Side-chain changes in a nanobody designed against an AsnC family regulator

The target is an AsnC family transcriptional regulator from Alphaproteobacteria.

Target sequence: MIDESDKKILDLLQRDGRLTNAEIADRVGLSVSAAHRRVKQLEAEGVITGYSAKVDRSAAGLNVLAYIFVKLDFHTEEHLAIFEKQVNLIDEVVSCSAISGAAGDYILQVVARDMDAFAEVALKKLVRLPGVKDSSSNFVLSTMKQSAGWPLSI

Starting nanobody, numbered sequentially along the chain: QVQLVESGGGLVQAGGSLTLSCVASGRTFSIVSSGWFRQAPGKEREFVAAISKSSGRTNYADSVKGRFTISRDDAKNTVYLQMNSLKPEETAVYYCAAFVLFVTSRSLSAKIYWGQGTQVTVSS

A model of the two together, with the target as the first chain:
């Protein structure tokens, strides 16, 4: 159960994971010990799943980003499990979600250093995924909004 | 918008050689990479080789390295697969594939196009 103080803590940490318990306490209006206890509880309950650095994709030299809609021939539980296992082994696939609707069965987010590398990933790794009937790659031209974390007050 | 036609398949004895050809037509300037795949009866389609149009860089499946060579002739819009020291287990339908870009002023997307396949049979 996430109360209003917990929501404030989560909002702060989603924007800056390096805040100290003292800094959190000051901004939320809690004692340092209360902030510490709440953070530890949120971690223990799995509400906070982890901490990581955010990395600029262009600075890392990953200049191509695409969303790939994938349509499969089969939807048996066995074939889907194999597909999901195999897609998780491909480092260039940074996310994969099962989606509803006619556009496809999965949407993948794929990165590469350049278009040649992307084509190699598509031909060598993505075509090998079991059951792929059809795929459509859609390249990101620009990013208008970046995620700032989950909006907890909506 | 891109059509691919394979040829050169046939019957060959084990240890023999074949050259497959894949002729592209249509909007061939949009091809970024080309490749060869194969599918034996009752098995999943598998990657054989690929070649980048711009860099000429090639990639091969481990099972064919050193025996197969992919190349291209841009003047003829043709991709070749030279297959040497053929083994009976390499009997399959061989497919040509092309990774094709679609560019507009507001859109960039890609799709893979496939040929109809050519049968290769390696007898012992």
């Amino acid at each position: 159960m996430i109360d209003e103080s917990d929501k404030k803590i989560l909002d702060l940490l989603q924007r800056d994971g390096r805040l100290t318990n003292a800094e959190i306490a000051d901004r939320v209006g809690l004692s340092v010990s209360a902030a510490h206890r709440r953070v530890k509880q949120l971690e223990a309950e799995g509400v906070i799943t982890g901490y990581s650095a955010k990395v600029d994709r262009s600075a890392a030299g990953l200049n191509v980003l695409a969303y790939i809609f994938v349509k499969l021939d089969f939807h048996t539980e066995e074939h889907l499990a194999i597909f999901e296992k195999q897609v998780n082994l491909i480092d260039e696939v940074v996310s994969c979600s099962a989606i509803s609707g006619a556009a496809g069965d999965y949407i993948l987010q794929v990165v590469a250093r350049d278009m040649d590398a992307f084509a190699e990933v598509a031909l060598k790794k993505l075509v090998r995924l079991p059951g792929v009937k059809d795929s459509s790659s859609n390249f990101v031209l620009s990013t208008m909004k970046q995620s700032a974390g989950w909006p907890l007050s909506i | 918008q891109v059509q691919l036609v394979e040829s050169g398949g046939g019957l060959v004895q084990a240890g023999g050689s074949l050259t497959l050809s894949c002729v592209a037509s249509g909007r061939t300037f949009s091809i970024v990479s080309s490749g060869w795949f194969r599918q034996a009866p009752g098995k999943e389609r598998e990657f054989v080789a690929a070649i980048s149009k711009s860099s000429g860089r090639t990639n091969y499946a481990d099972s064919v390295k050193g025996r197969f060579t992919i190349s291209r002739d841009d003047a003829k819009n043709t991709v070749y697969l030279q297959m040497n020291s053929l083994k009976p287990e390499e009997t399959a339908v061989y497919y040509c594939a092309a990774f094709v870009l679609f560019v507009t002023s507001r859109s960039l997307s890609a799709k893979i196009y496939w040929g109809q396949g050519t049968q290769v049979t390696v007898s012992s």

All structures and binding outcomes described here are computed by a model, and none is measured.

1. The first step makes L108I in the nanobody's CDR3, and the change is predicted to be neutral. Like leucine, isoleucine lies against F139 in a target strand and forms a backbone hydrogen bond with it. An added contact with the target's L141 brings no evident gain, and the starting design remains the current lead.

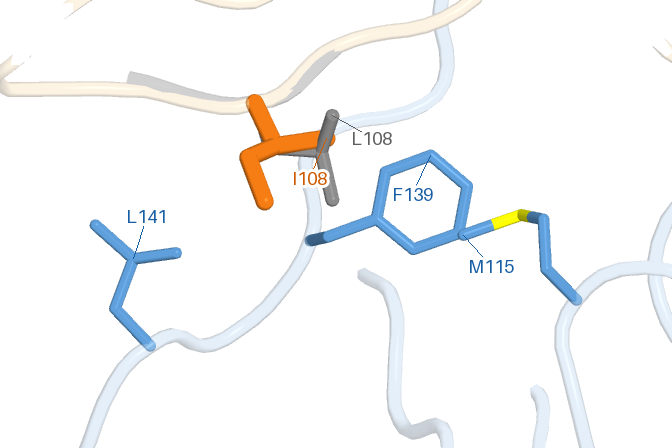
L108I is shown with target residues M115, F139 and L141, with the old side chain gray, the new one orange and the target's residues blue. Each close-up shows one of several predicted models, with close polar atoms joined by dashes; the description keeps to bonds found in a majority of the models.

2. Combining R57N in CDR2 with L101W in CDR3 gives a much poorer predicted binder, which the model cannot place reliably. In the current lead, R57 forms a salt bridge with the target's E120, and L101 rests against its M115 and F139. Either the lost charge or the bulk of tryptophan could be responsible.

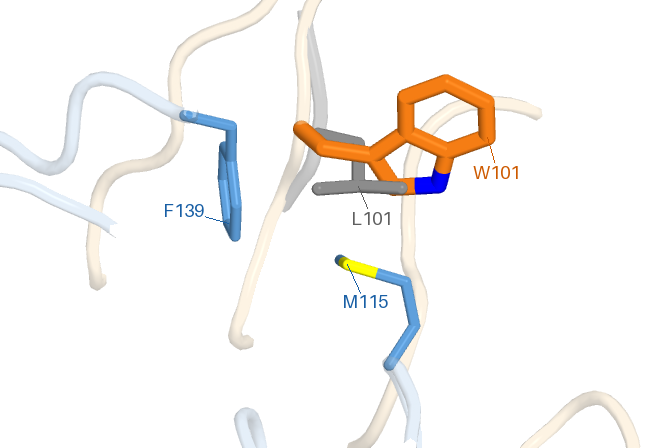
L101W is shown with target residues M115 and F139.

3. With I112M in CDR3, the design underperforms in silico. Isoleucine makes a hydrophobic contact with L123 on a target helix, whereas the methionine variant has no dependable binding geometry. Both residues are nonpolar, so the compact, branched shape of isoleucine may be what suits this site.

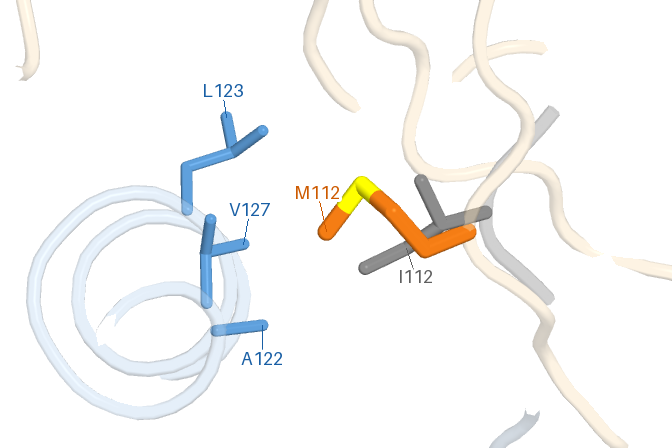
I112M is shown with target residues A122, L123 and V127.

4. The CDR3 change S109T makes the nanobody more likely to bind, by the model. Serine only grazes target residues S137, N138 and F139, but threonine settles against N138, and the nanobody's V32 gains contact with the target's A119. The added methyl group plausibly improves the fit along the strand. This design becomes the current lead.

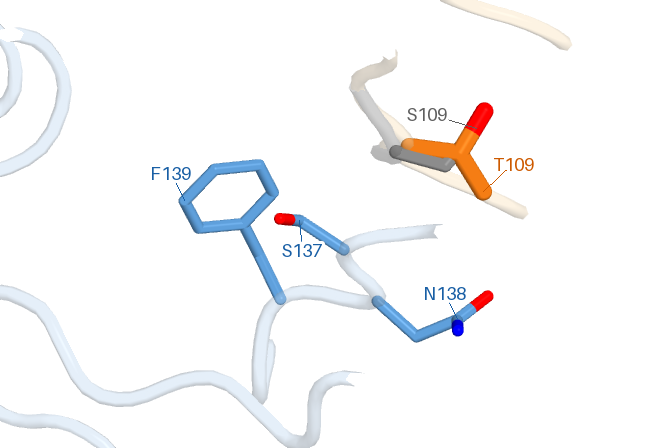
S109T is shown with target residues S137, N138 and F139.

5. L108F yields a design that is inferior by the score. Phenylalanine preserves the backbone hydrogen bond and side-chain contact with the target's F139 and also reaches its L141, so the contacts do not explain the decline. A rigid ring may be harder to accommodate here than an aliphatic chain.

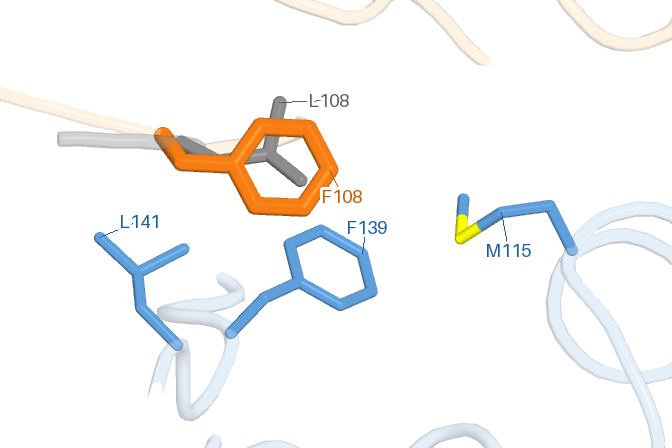
L108F is shown with target residues M115, F139 and L141.

6. S52K in CDR2 and K111N in CDR3 are together predicted to be strongly deleterious, and the model finds no convincing complex. In the current lead, S52 hydrogen-bonds to the target's D116 and K111 forms a salt bridge with its D134. Lysine may be too long for the serine's place, and asparagine has no charge to offer D134, but the two effects cannot be separated.

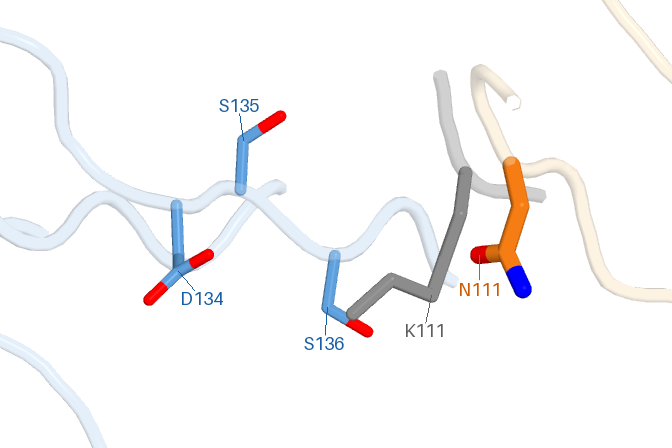
K111N is shown with target residues D134, S135 and S136.

7. A design carrying T104G and K111R, both in CDR3, outperforms the current lead in silico. Arginine retains the salt bridge to the target's D134 and adds a hydrogen bond to the backbone of its S135, as the guanidinium group's extra donors allow. Neither residue at 104 holds a lasting contact with the target, though glycine could help by relaxing the loop. Both changes are carried forward, with the credit unresolved.

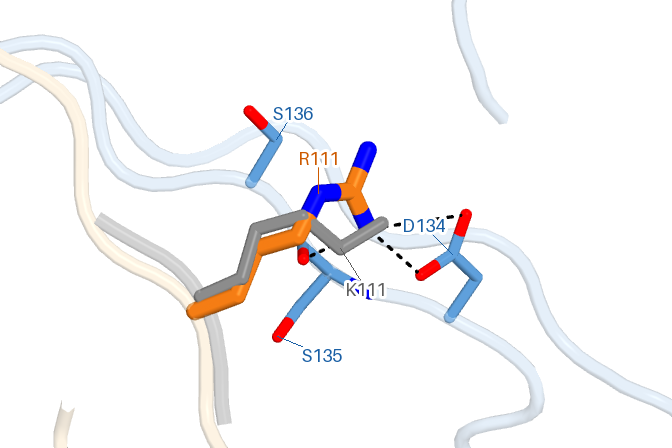
K111R is shown with target residues D134, S135 and S136.

8. S55T in CDR2 leaves the design about as likely to bind, by the model. Serine hydrogen-bonds to the target's D116, while threonine merely brushes it. This particular bond appears dispensable, perhaps because the nanobody's S52 can engage the same aspartate. The current lead keeps its serine.

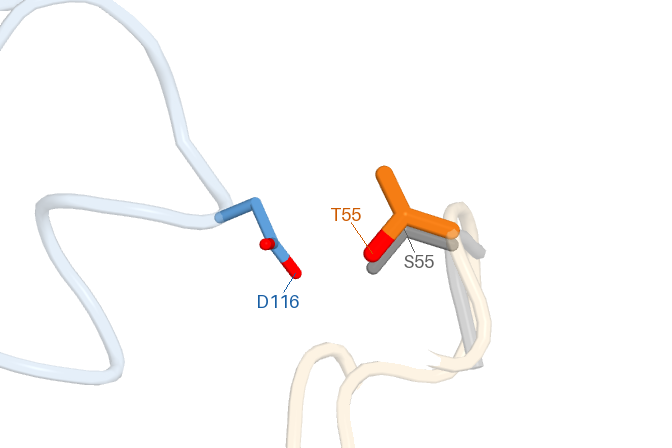
S55T is shown with target residue D116.

9. With S55A in CDR2 and T109D in CDR3, the nanobody is far less likely to bind, by the model, and its position becomes uncertain. Alanine cannot hydrogen-bond to the target's D116 as serine does, and aspartate puts a charge where threonine meets the target's N138. Since step 8 tolerates loss of the D116 bond, T109D is the likelier cause, although it is not tested alone.

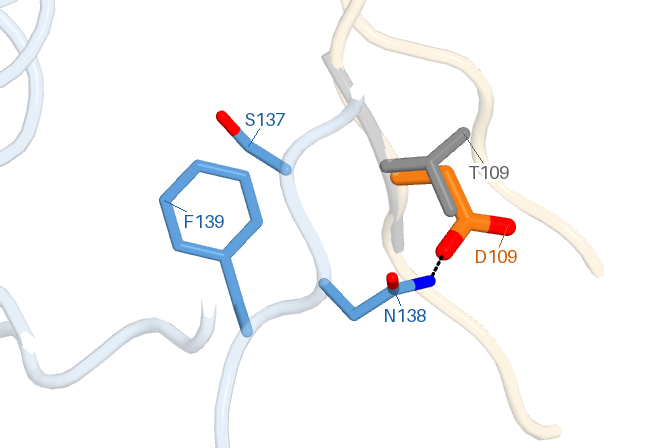
T109D is shown with target residues S137, N138 and F139.

10. The pair S54Y in CDR2 and R106S in CDR3 is far inferior by the score, with no well-defined complex. In the current lead, S54 and R106 make only glancing contact with the target's D116 and L141, respectively, so lost contacts explain little. Tyrosine might crowd the area around D116, or arginine might support the CDR3 conformation.

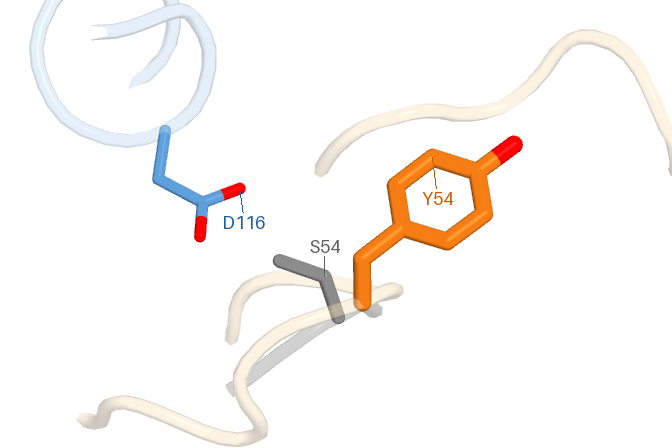
S54Y is shown with target residue D116.

11. F99I and L108R, both in CDR3, are jointly predicted to be neutral and are not retained. F99 spans target residues F118, A119, A122, L123 and F139, of which isoleucine reaches only A119 and L123. The nanobody's V32, L101 and I112 also lose their respective contacts with A119, M115 and A122. Arginine keeps both the backbone bond and the contact with F139, probably through its long aliphatic stem. The contacts do not show why this sparser interface fares as well.

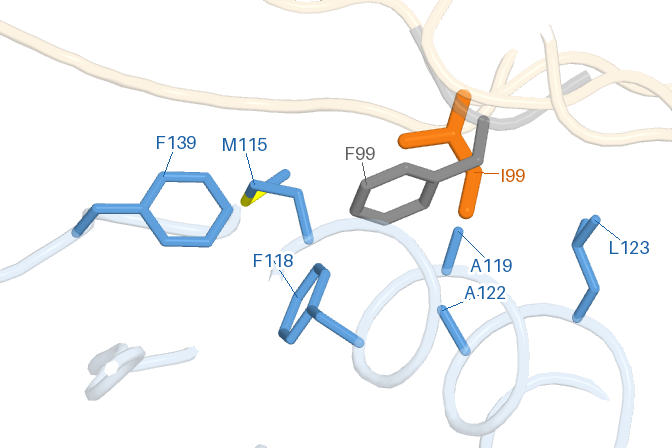
F99I is shown with target residues M115, F118, A119, A122, L123 and F139.

12. A110T in CDR3 produces a much poorer predicted binder, for which no trustworthy placement emerges. Alanine forms a backbone hydrogen bond with the target's S137 and tucks its methyl group against F139. So close to the strand, there is probably too little room for a branched side chain.

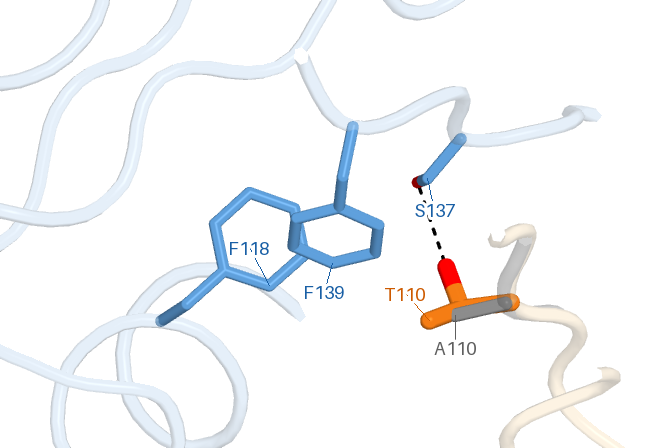
A110T is shown with target residues F118, S137 and F139.

13. With L108D, the design underperforms severely in silico, and the model no longer docks it with confidence. Leucine covers the target's F139 beside a backbone hydrogen bond, and aspartate would hold a charge close to that ring. Arginine, tolerated in step 11, can carry its charge away on a long chain, which may account for the difference.

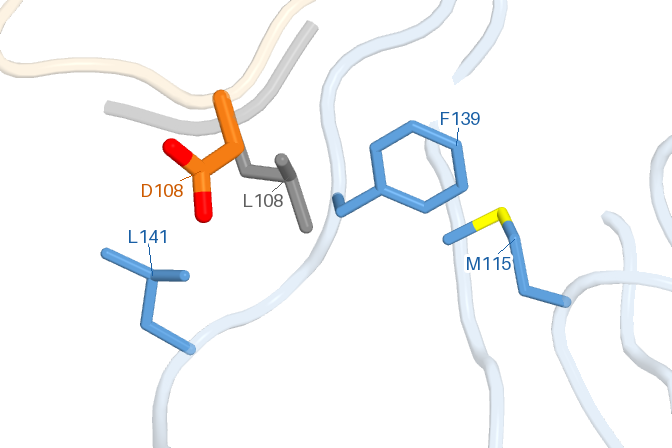
L108D is shown with target residues M115, F139 and L141.

14. F99L with the reversion R111K, both in CDR3, gives an equivalent design by the score. Of phenylalanine's target contacts, leucine keeps only F118 and A119, and the nanobody's V32 and L101 lose touch with A119 and M115. Lysine maintains the salt bridge to D134 but not the bond to S135. As in step 11, the ring at 99 appears replaceable, and the current lead stands.

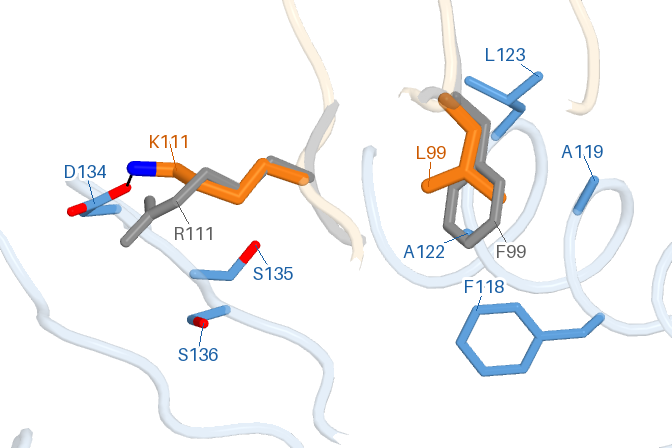
F99L and R111K are shown with target residues F118, A119, A122, L123, D134, S135 and S136.

15. S30G in CDR1 and L108M in CDR3 together give a better predicted binder, which becomes the current lead. Position 30 has no stable target contact before or after. Methionine preserves both interactions with the target's F139 and extends to L141. Isoleucine and phenylalanine also reach L141 without benefit, so any advantage may lie in methionine's flexibility, or in the glycine. Elsewhere, framework W114 gains contact with the target's K133, despite framework R45 bringing a like charge near it, and R111 loses its salt bridge to D134.

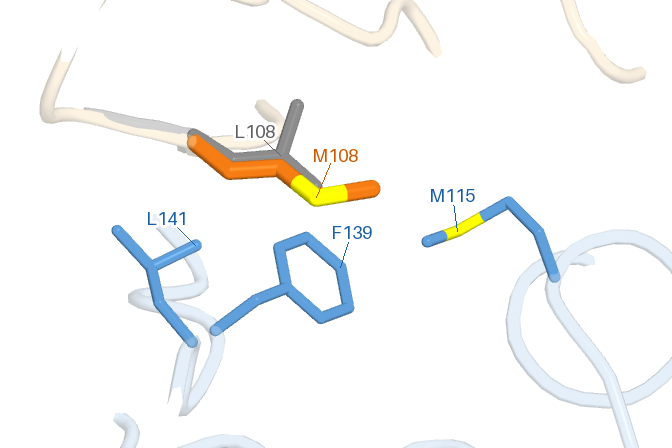
L108M is shown with target residues M115, F139 and L141.

16. N59S in CDR2 and R106A in CDR3 are, in combination, predicted to be strongly deleterious. N59 hydrogen-bonds to the target's E120 and lies against E120 and K124, whereas the shorter serine only skims K124. Position 106 stays in marginal contact with the target's L141. The contacts therefore implicate N59S, although R106 is also replaced in step 10 and its loss may contribute.

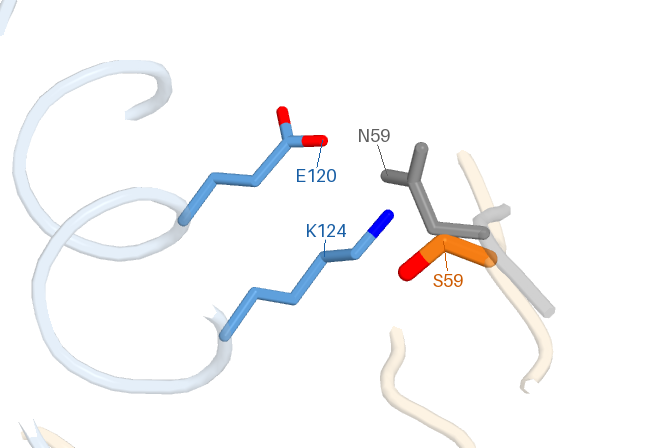
N59S is shown with target residues E120 and K124.

The best design is that of step 15, which carries S30G, T104G, L108M, S109T and K111R. It is a far better predicted binder than the starting nanobody, and its interface is modelled with confidence.

Final sequence: QVQLVESGGGLVQAGGSLTLSCVASGRTFGIVSSGWFRQAPGKEREFVAAISKSSGRTNYADSVKGRFTISRDDAKNTVYLQMNSLKPEETAVYYCAAFVLFVGSRSMTARIYWGQGTQVTVSS

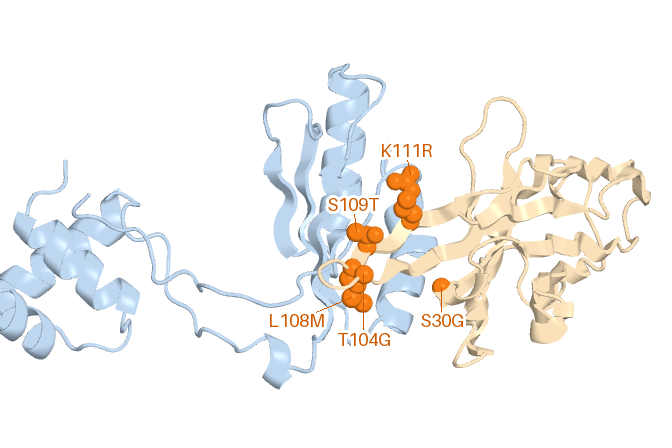
The whole final complex is shown with the target pale blue, the binder pale orange and the side chains that differ from the start as orange spheres.

Against this target, the predictions favor a CDR3 that pairs with the strand from S137 to F139 through the backbones of nanobody residues 108 and 110. Position 108 suits an aliphatic or long, flexible side chain, with methionine in the best design. Threonine is preferred to serine at 109, and alanine to threonine at 110. Position 111 accepts arginine or lysine, although its salt bridge to the target's D134 is absent from the final model.

The nonpolar face of the target's helix, including M115, A119, L123 and V127, is covered by nanobody residues V32, F37, F99, L101, I112 and W114. Of those varied, position 99 tolerates smaller hydrophobic residues in the pairs tried, while 112 favors isoleucine over methionine. The target's acidic D116 and E120 are met by CDR2, where the predictions favor keeping a small hydrogen-bonding residue at 52, arginine at 57 and asparagine at 59, though this evidence comes from paired changes.

The changes most clearly disfavored are aspartate or phenylalanine at 108, threonine at 110 and methionine at 112. Paired changes also caution against bulky residues at 52, 54 and 101, aspartate at 109, asparagine at 111 and the loss of arginine at 106.